The target is a MmcQ/YjbR family DNA-binding protein from Maritalea: MLSREEFEAYCFALPHTTHVVQWGNASVFKIGGKIFAIYSRWDTEDKDIISFKASDDSFRILPEQTGIAPAKYLARAKWVQVNEDAGWSAEDFHAYIENAYKIVFAKLPKKVKDTL

The starting nanobody, numbered sequentially along its chain, is: QVQLQESGGGLVQAGGSLRLSCAASGSISDNASLTWYRQAPGKQREWVATMRHSGSIRYASSVEGRFTLSRDNAKNTVYLQMNSLKPEDTAVYYCNLFQNFQSYWGQGTQVTVSS

The predicted pose of the binder on its target:
């Protein structure tokens, strides 16, 4: 499981991201004003979760794994949440967070992309 | 291809200072981020500090106020000034360049802080 500090460090290193703390201490990262990844403890069993925008395929497949579920408040938007029970490495988190960034970036209006 | 070379490590007494360098060769993107990590024996690799291409910097809470990143663009080099060193800072320090969604790693430089 990435720590909150490691999650924030990785998202900070991605190009042009912005950071806010919202919703009772959730660490929220955006690209072009749109959220792509979140670190939180939203009503979980005292476990930290990392939530991110998923591809259609990942949203279908990932929740079959232990420790991975559709994101509690973002399932309609095809988000997943991952806790420590998934046993993911830092590299696994980085890969899916990077993909979330790319999915959200690709859907930004051309005007917004051009200012980045 | 990018190659990174760390330097400036060594043995120092607690309370002392060292300056690490990460020199990059090759083509460096305007979107690159440079990160220092450290790894002590038997421990997981720990994030230390990151500088974005914009010049924005973040530090790990364990080093904030003691470590300072700076950059010399003419030399393609990022520096980590480490002050008020503690035995807990003993580790191999690695620089990482993240650009075009790829990571490039240096070989590491040993920092040893004796009490």

All structures and outcomes here are computed predictions, with no measurements behind them.

## Variant 1

Binder Ser56 rests against target Phe12, Ile57 grazes it, and Phe98 meets target Leu14. With Ser56 to Gln, Ile57 to Thr and Phe98 to Leu, would the binder hold more firmly?

Result: No, it is predicted to hold about as firmly. Gln56 and Thr57 keep the old contacts, while Leu98 meets target Ala13 instead, perhaps an even trade of nonpolar contacts. The starting nanobody remains the working design.

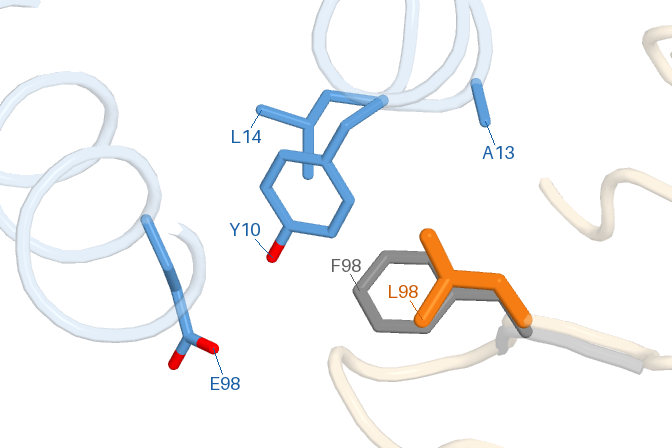
Phe98 (gray) to Leu (orange), with target Tyr10, Ala13, Leu14 and Glu98 in blue. These views use one predicted model apiece and draw its polar contacts as dashes; a bond that most other predictions lack is treated as absent in the text.

## Variant 2

Binder Ser33 hydrogen-bonds to target Ala13's backbone, Ser56 touches target Phe12, and Phe101 lies against target Leu14, Glu98, Tyr101 and Lys102. How do Ser33 to Thr, Ser56 to Arg and Phe101 to Leu rate?

Result: Very harmful, by prediction. No reliable bound arrangement emerges, so contacts cannot show which replacement is responsible.

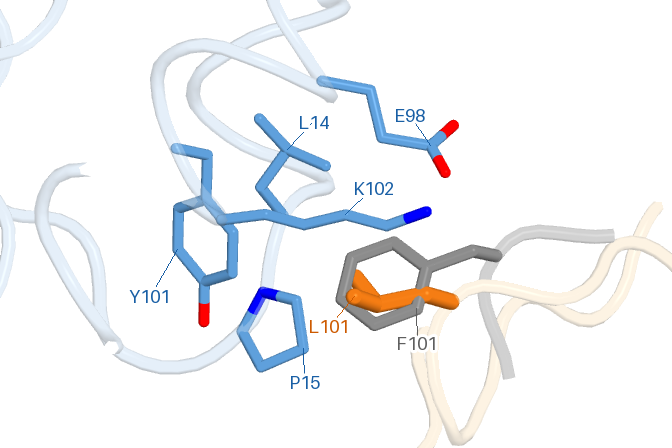
Phe101 to Leu, with target Leu14, Glu98, Tyr101 and Lys102.

## Variant 3

Binder Asn31, in CDR1, touches target Pro15, while Ser56 and Ile57 border target Phe12. Can Asn31 to Thr, Ser56 to Gln and Ile57 to Val be regarded as beneficial?

Result: Yes, predicted binding improves, and all three enter the working design. Thr31 reaches target His16 as well as Pro15, while the other two positions keep their contacts. The broader CDR1 contact may help, though it is not isolated here.

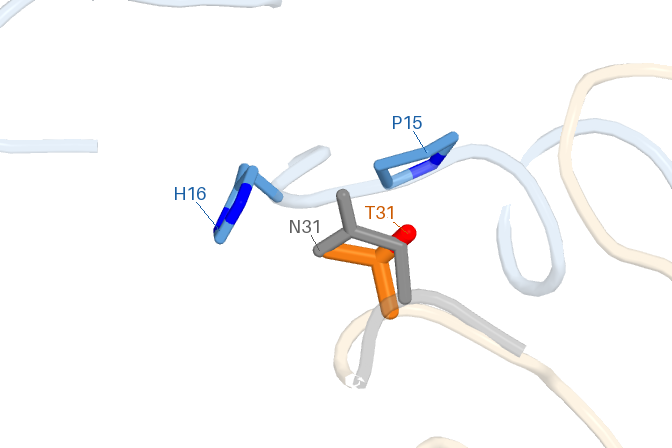
Asn31 to Thr, with target Pro15 and His16.

## Variant 4

Binder Arg52, in CDR2, lies against target Phe12 and hydrogen-bonds to its backbone and to target Thr17. Gln56 also touches that ring, and Phe101 covers the patch around target Tyr101. Would Arg52 to Tyr, Gln56 to Phe and Phe101 to Tyr tighten the hold?

Result: No, the predicted hold is far weaker, with no dependable placement. Added aromatic surface probably cannot substitute for arginine's hydrogen bonds.

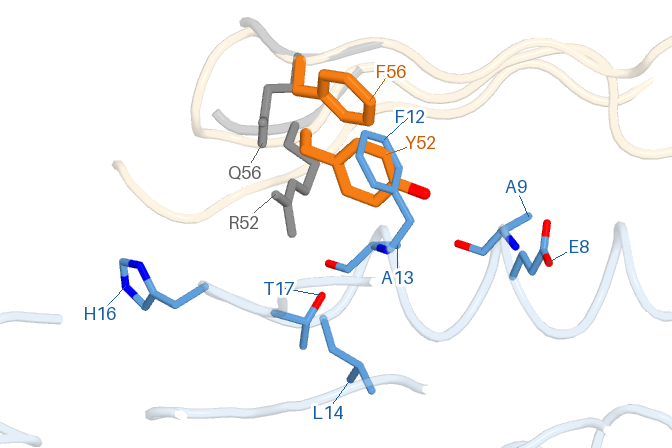
Arg52 to Tyr and Gln56 to Phe, laid onto the earlier pose, with target Phe12 and Thr17.

## Variant 5

Binder Ser33 and Arg52 bond to the target's backbone, and Phe101 meets target Tyr101. How do Ser33 to Gly, Arg52 to Phe and Phe101 to Tyr rate?

Result: Strongly harmful in the prediction, which leaves the complex unresolved. Neither glycine nor phenylalanine offers side-chain hydrogen bonds, a plausible cause, though the replacement at 101 may contribute.

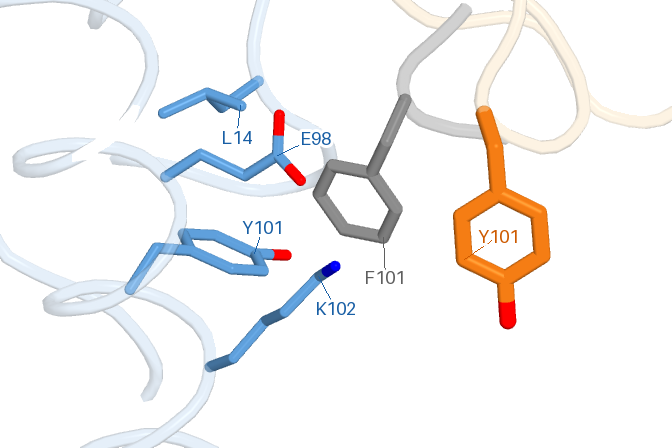
Phe101 to Tyr, laid onto the earlier pose, with target Leu14, Glu98, Tyr101 and Lys102.

## Variant 6

Binder Thr31 sits against target Pro15 and His16. Can Thr31 to Ala alone be considered beneficial?

Result: No, it is predicted to be highly detrimental. Ala31 makes no lasting contact. Binder Ala32 and Phe101 now touch target Pro15, Phe101 leaves target Leu14, and Arg58 leans on target His19. Alanine seems too small to cover this target loop, and the rearrangement does not compensate.

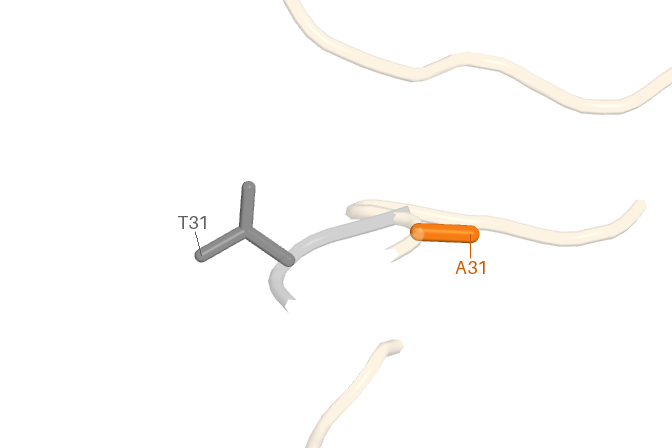
Thr31 to Ala, with the old binder laid onto the new pose and no target residue close enough to draw.

## Variant 7

Binder His53, in CDR2, has no persistent target contact. Would His53 to Tyr make the binder hold more firmly?

Result: Yes, more firmly by prediction, and Tyr53 joins the working design. It has no persistent contact either, so the contacts do not explain the gain.

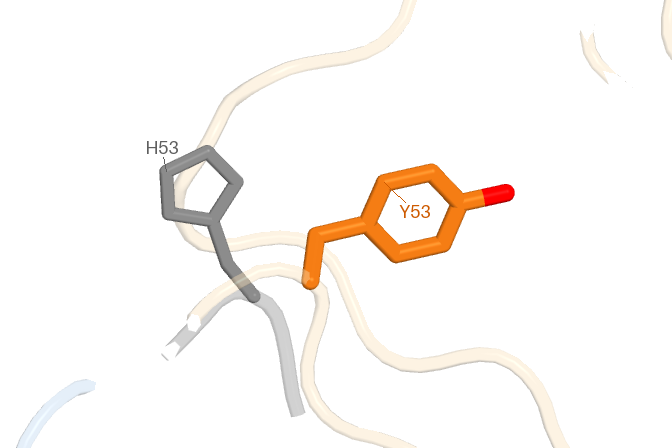
His53 to Tyr, with no target residue close enough to draw.

## Variant 8

Binder Ser33 bonds to target Ala13, Thr50 touches target Phe12, and Arg52 bonds to target Phe12 and Thr17. How do Ser33 to Gly, Thr50 to Gly and Arg52 to Gln rate?

Result: Very harmful, as computed, with no convincing complex. Removing or shortening these side chains probably sacrifices both hydrogen bonds and cover for the target's ring.

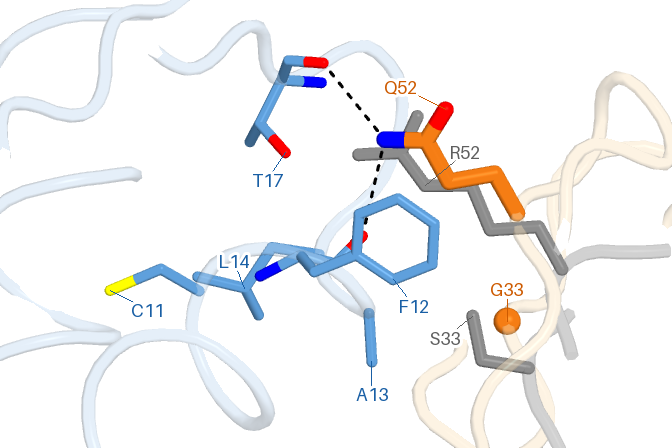
Arg52 to Gln and Ser33 to Gly, with target Phe12, Ala13 and Thr17.

## Variant 9

Binder Arg52 and Arg58 both touch target Phe12, Arg58 forms a salt bridge with target Glu8, and Phe101 meets target Tyr101 and Lys102. Are Arg52 to Val, Arg58 to Ile and Phe101 to Lys beneficial?

Result: No, predicted binding is far worse. The binder docks differently, with Val52 on target Glu64, Ile58 on target Ile61 and Lys101 without a steady partner. The original site has probably lost too much polar and aromatic support.

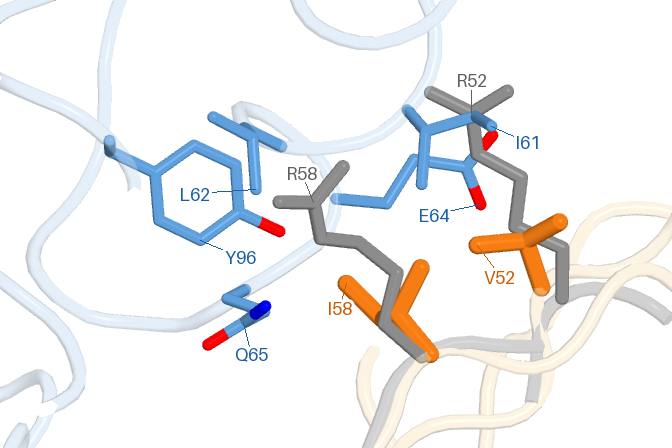
Arg58 to Ile and Arg52 to Val, with the old binder laid onto the new pose near target Ile61 and Glu64.

## Variant 10

Binder Arg58 pairs with target Glu8, while Phe98 and Phe101 in CDR3 share target Leu14. Would Arg58 to Asp, Phe98 to Asn and Phe101 to Tyr strengthen the hold?

Result: No, the expected hold is much weaker and the placement uncertain. Aspartate may repel target Glu8, and polar asparagine may suit target Leu14 poorly.

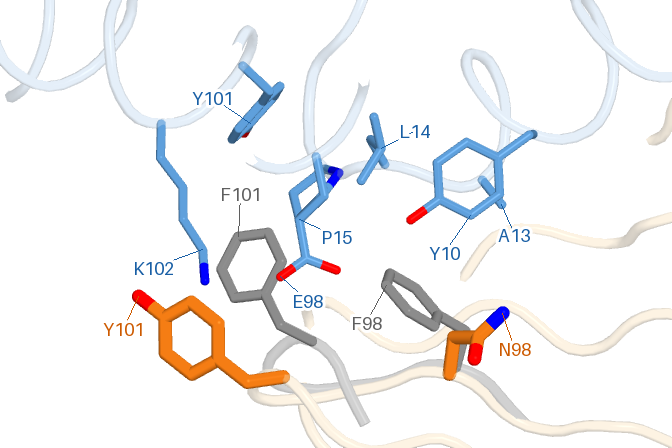
Phe101 to Tyr and Phe98 to Asn, laid onto the earlier pose, with target Leu14, Glu98 and Tyr101.

## Variant 11

Binder Asp30, in CDR1, has no regular partner on the target. How does Asp30 to Ser rate?

Result: Neutral, by prediction, so Asp30 stays. Ser30 also lacks a partner, suggesting that charge here matters little.

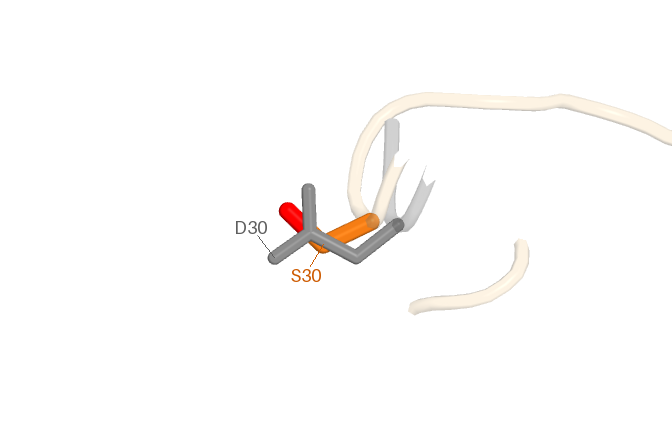
Asp30 to Ser, with no target residue close enough to draw.

## Variant 12

Binder Arg52 bonds to target Phe12 and Thr17, Gln56 rests on the Phe12 ring, and Val57 skims that residue. Can Arg52 to Thr, Gln56 to Leu and Val57 to Arg be called beneficial?

Result: No, they are modelled as severely detrimental. The binder relocates: Thr52 hydrogen-bonds to target Asp92, Leu56 meets target Trp88, and Arg57 has no stable contact. Threonine may be too short to preserve the original bonds.

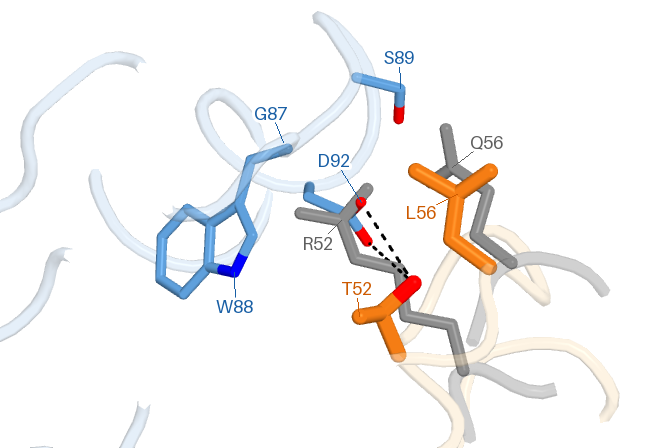
Arg52 to Thr and Gln56 to Leu, with the old binder laid onto the new pose near target Trp88 and Asp92.

## Variant 13

Binder Val57 brushes target Phe12, Phe98 touches target Leu14, and Ser103 has no lasting contact. With Val57 to Thr, Phe98 to Leu and Ser103 to Asn, would the binder hold more firmly?

Result: Yes, the predicted hold is firmer, and the working design takes all three. Leu98 settles against target Tyr10 and Ala13, Thr57 still brushes target Phe12, and Asn103 stays unengaged. Leucine may fit this helix surface well, but Thr57 and Leu98 also appear in the neutral first variant, so credit is uncertain.

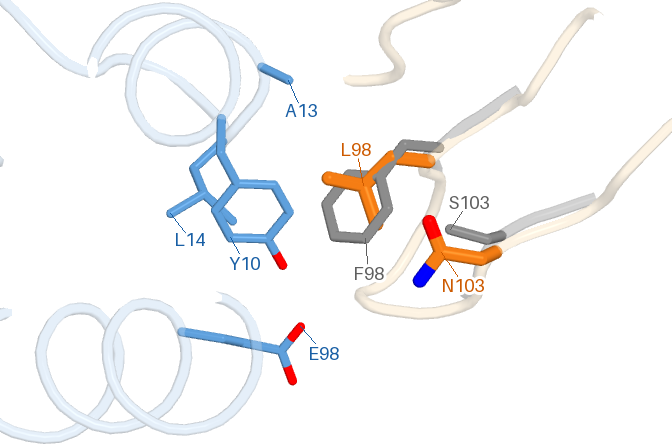
Phe98 to Leu and Ser103 to Asn, with target Tyr10, Ala13 and Leu14.

## Variant 14

Binder Thr31 covers target Pro15 and His16, Ser33 bonds to target Ala13, and Leu98 meets target Tyr10 and Ala13. How do Thr31 to Ser, Ser33 to Gln and Leu98 to Ile rate?

Result: Very harmful in the model, with no trustworthy pose. Serine lacks threonine's methyl group, while longer glutamine and differently branched isoleucine may crowd target Ala13.

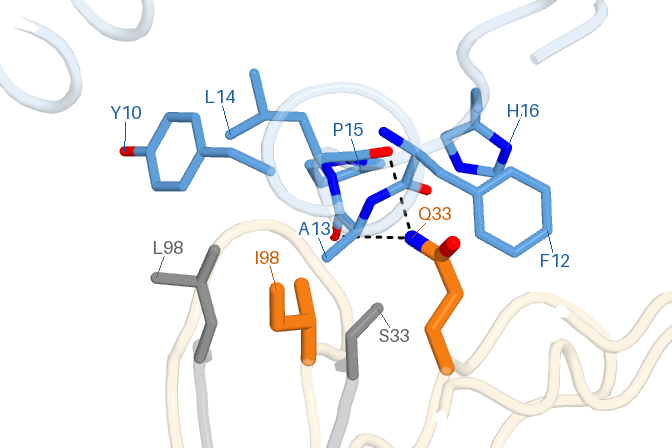
Ser33 to Gln and Leu98 to Ile, with target Tyr10, Ala13 and Pro15.

## Variant 15

Binder Leu98 lies against target Tyr10 and Ala13, whereas Asp30 and Asn100 lack steady partners. Are Asp30 to Ser, Leu98 to Tyr and Asn100 to Gly beneficial?

Result: No, they are predicted to be inconsequential, and the working design stands. Tyr98 touches target Leu14 and hydrogen-bonds to target Glu98, but binder Phe101 loses Leu14, possibly cancelling the gain. Ser30 and Gly100 remain unengaged.

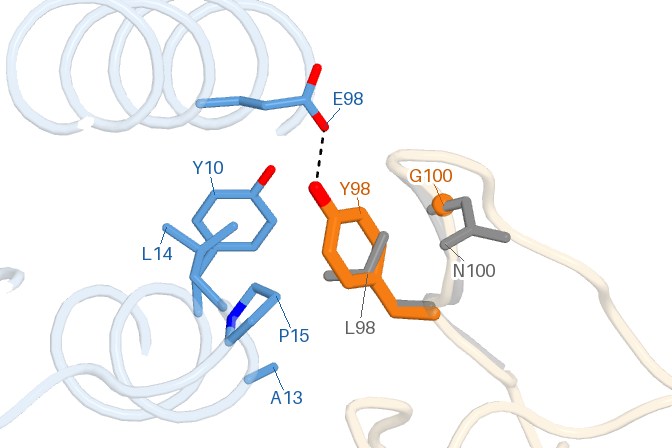
Leu98 to Tyr and Asn100 to Gly, with target Tyr10, Leu14 and Glu98.

## Variant 16

Binder Arg52 bonds to target Phe12 and Thr17, Tyr59 grazes target Glu5, and Leu98 meets target Tyr10 and Ala13. Would Arg52 to Ser, Tyr59 to Leu and Leu98 to Ile improve the grip?

Result: No, the computed grip is far weaker, with no settled arrangement. Serine probably cannot reach arginine's partners, although the other replacements may also hurt.

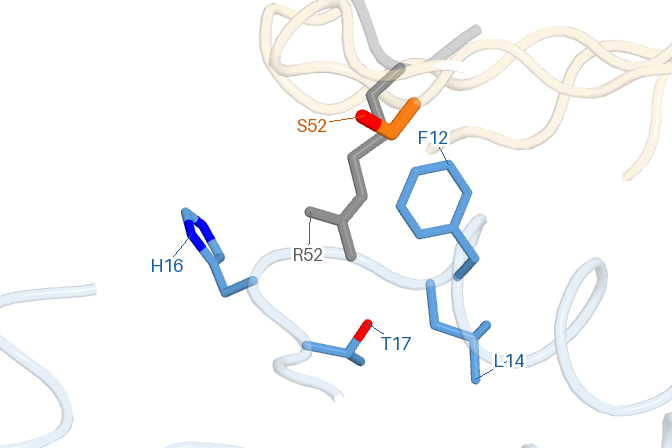
Arg52 to Ser, with target Phe12, His16 and Thr17.

## Variant 17

Binder Arg52 bonds to target Phe12 and Thr17, while Thr57 and Tyr59 lightly contact target Phe12 and Glu5, respectively. How do Arg52 to Tyr, Thr57 to Asp and Tyr59 to Ala rate?

Result: Very harmful, by prediction. The binder shifts, with Tyr52 bonding to target Ala9's backbone and touching Ala9, Phe12 and Ala13. Binder Trp47 gains target Glu6, and Phe101 takes target Pro15 from Thr31. Binder Thr50 and Gln56 leave target Phe12, while Asp57 and Ala59 are unengaged. The new contacts apparently cannot repay those lost.

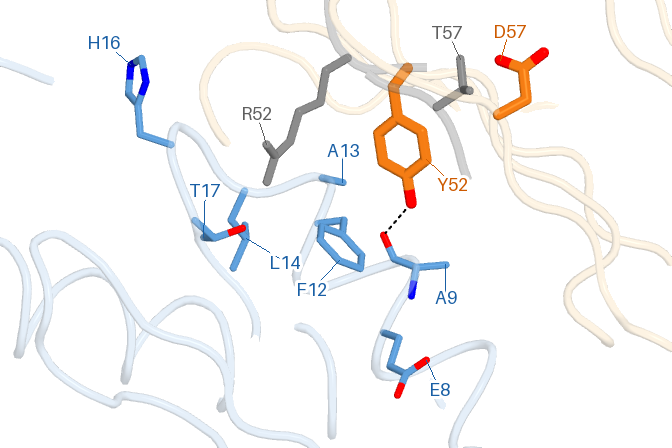
Arg52 to Tyr and Thr57 to Asp, with target Ala9, Phe12, Ala13 and Thr17.

## What the predictions favor

The best design is variant 13, predicted to bind far better than the start. It carries Asn31 to Thr, His53 to Tyr, Ser56 to Gln, Ile57 to Thr, Phe98 to Leu and Ser103 to Asn: QVQLQESGGGLVQAGGSLRLSCAASGSISDTASLTWYRQAPGKQREWVATMRYSGQTRYASSVEGRFTLSRDNAKNTVYLQMNSLKPEDTAVYYCNLLQNFQNYWGQGTQVTVSS

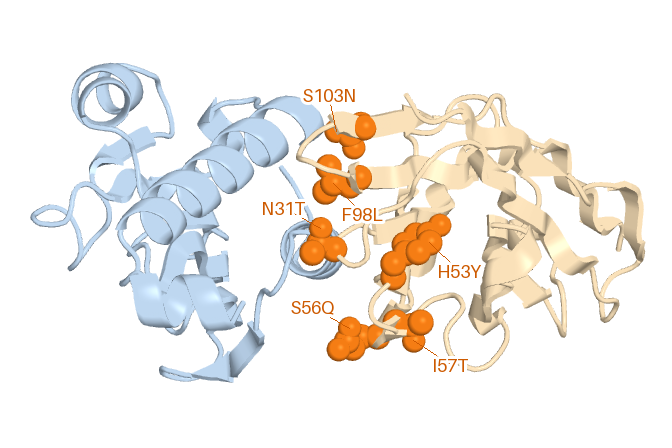
The final complex, with the target pale blue, the binder pale orange and side chains differing from the start as orange spheres.

The predictions favor surrounding target Phe12 with binder Thr50, Arg52, Gln56 and Arg58. The long arginines also supply polar links, Arg52 to the target's backbone and Thr17, and Arg58 to target Glu8 and His19. Framework Trp47 and Ser61, never varied, engage target Glu5.

In CDR1, they favor threonine at 31 against target Pro15 and His16, and a small hydrogen-bonding serine at 33. In CDR3, they favor phenylalanine at 101, while 98 accepts leucine, phenylalanine or tyrosine. Binder Tyr53 helps without an evident contact.

The clearest thing to avoid is shrinking binder Thr31 to alanine. Every variant replacing binder Ser33, Arg52, Arg58 or Phe101 is also predicted to bind far worse, so these are best kept, although none is tested alone.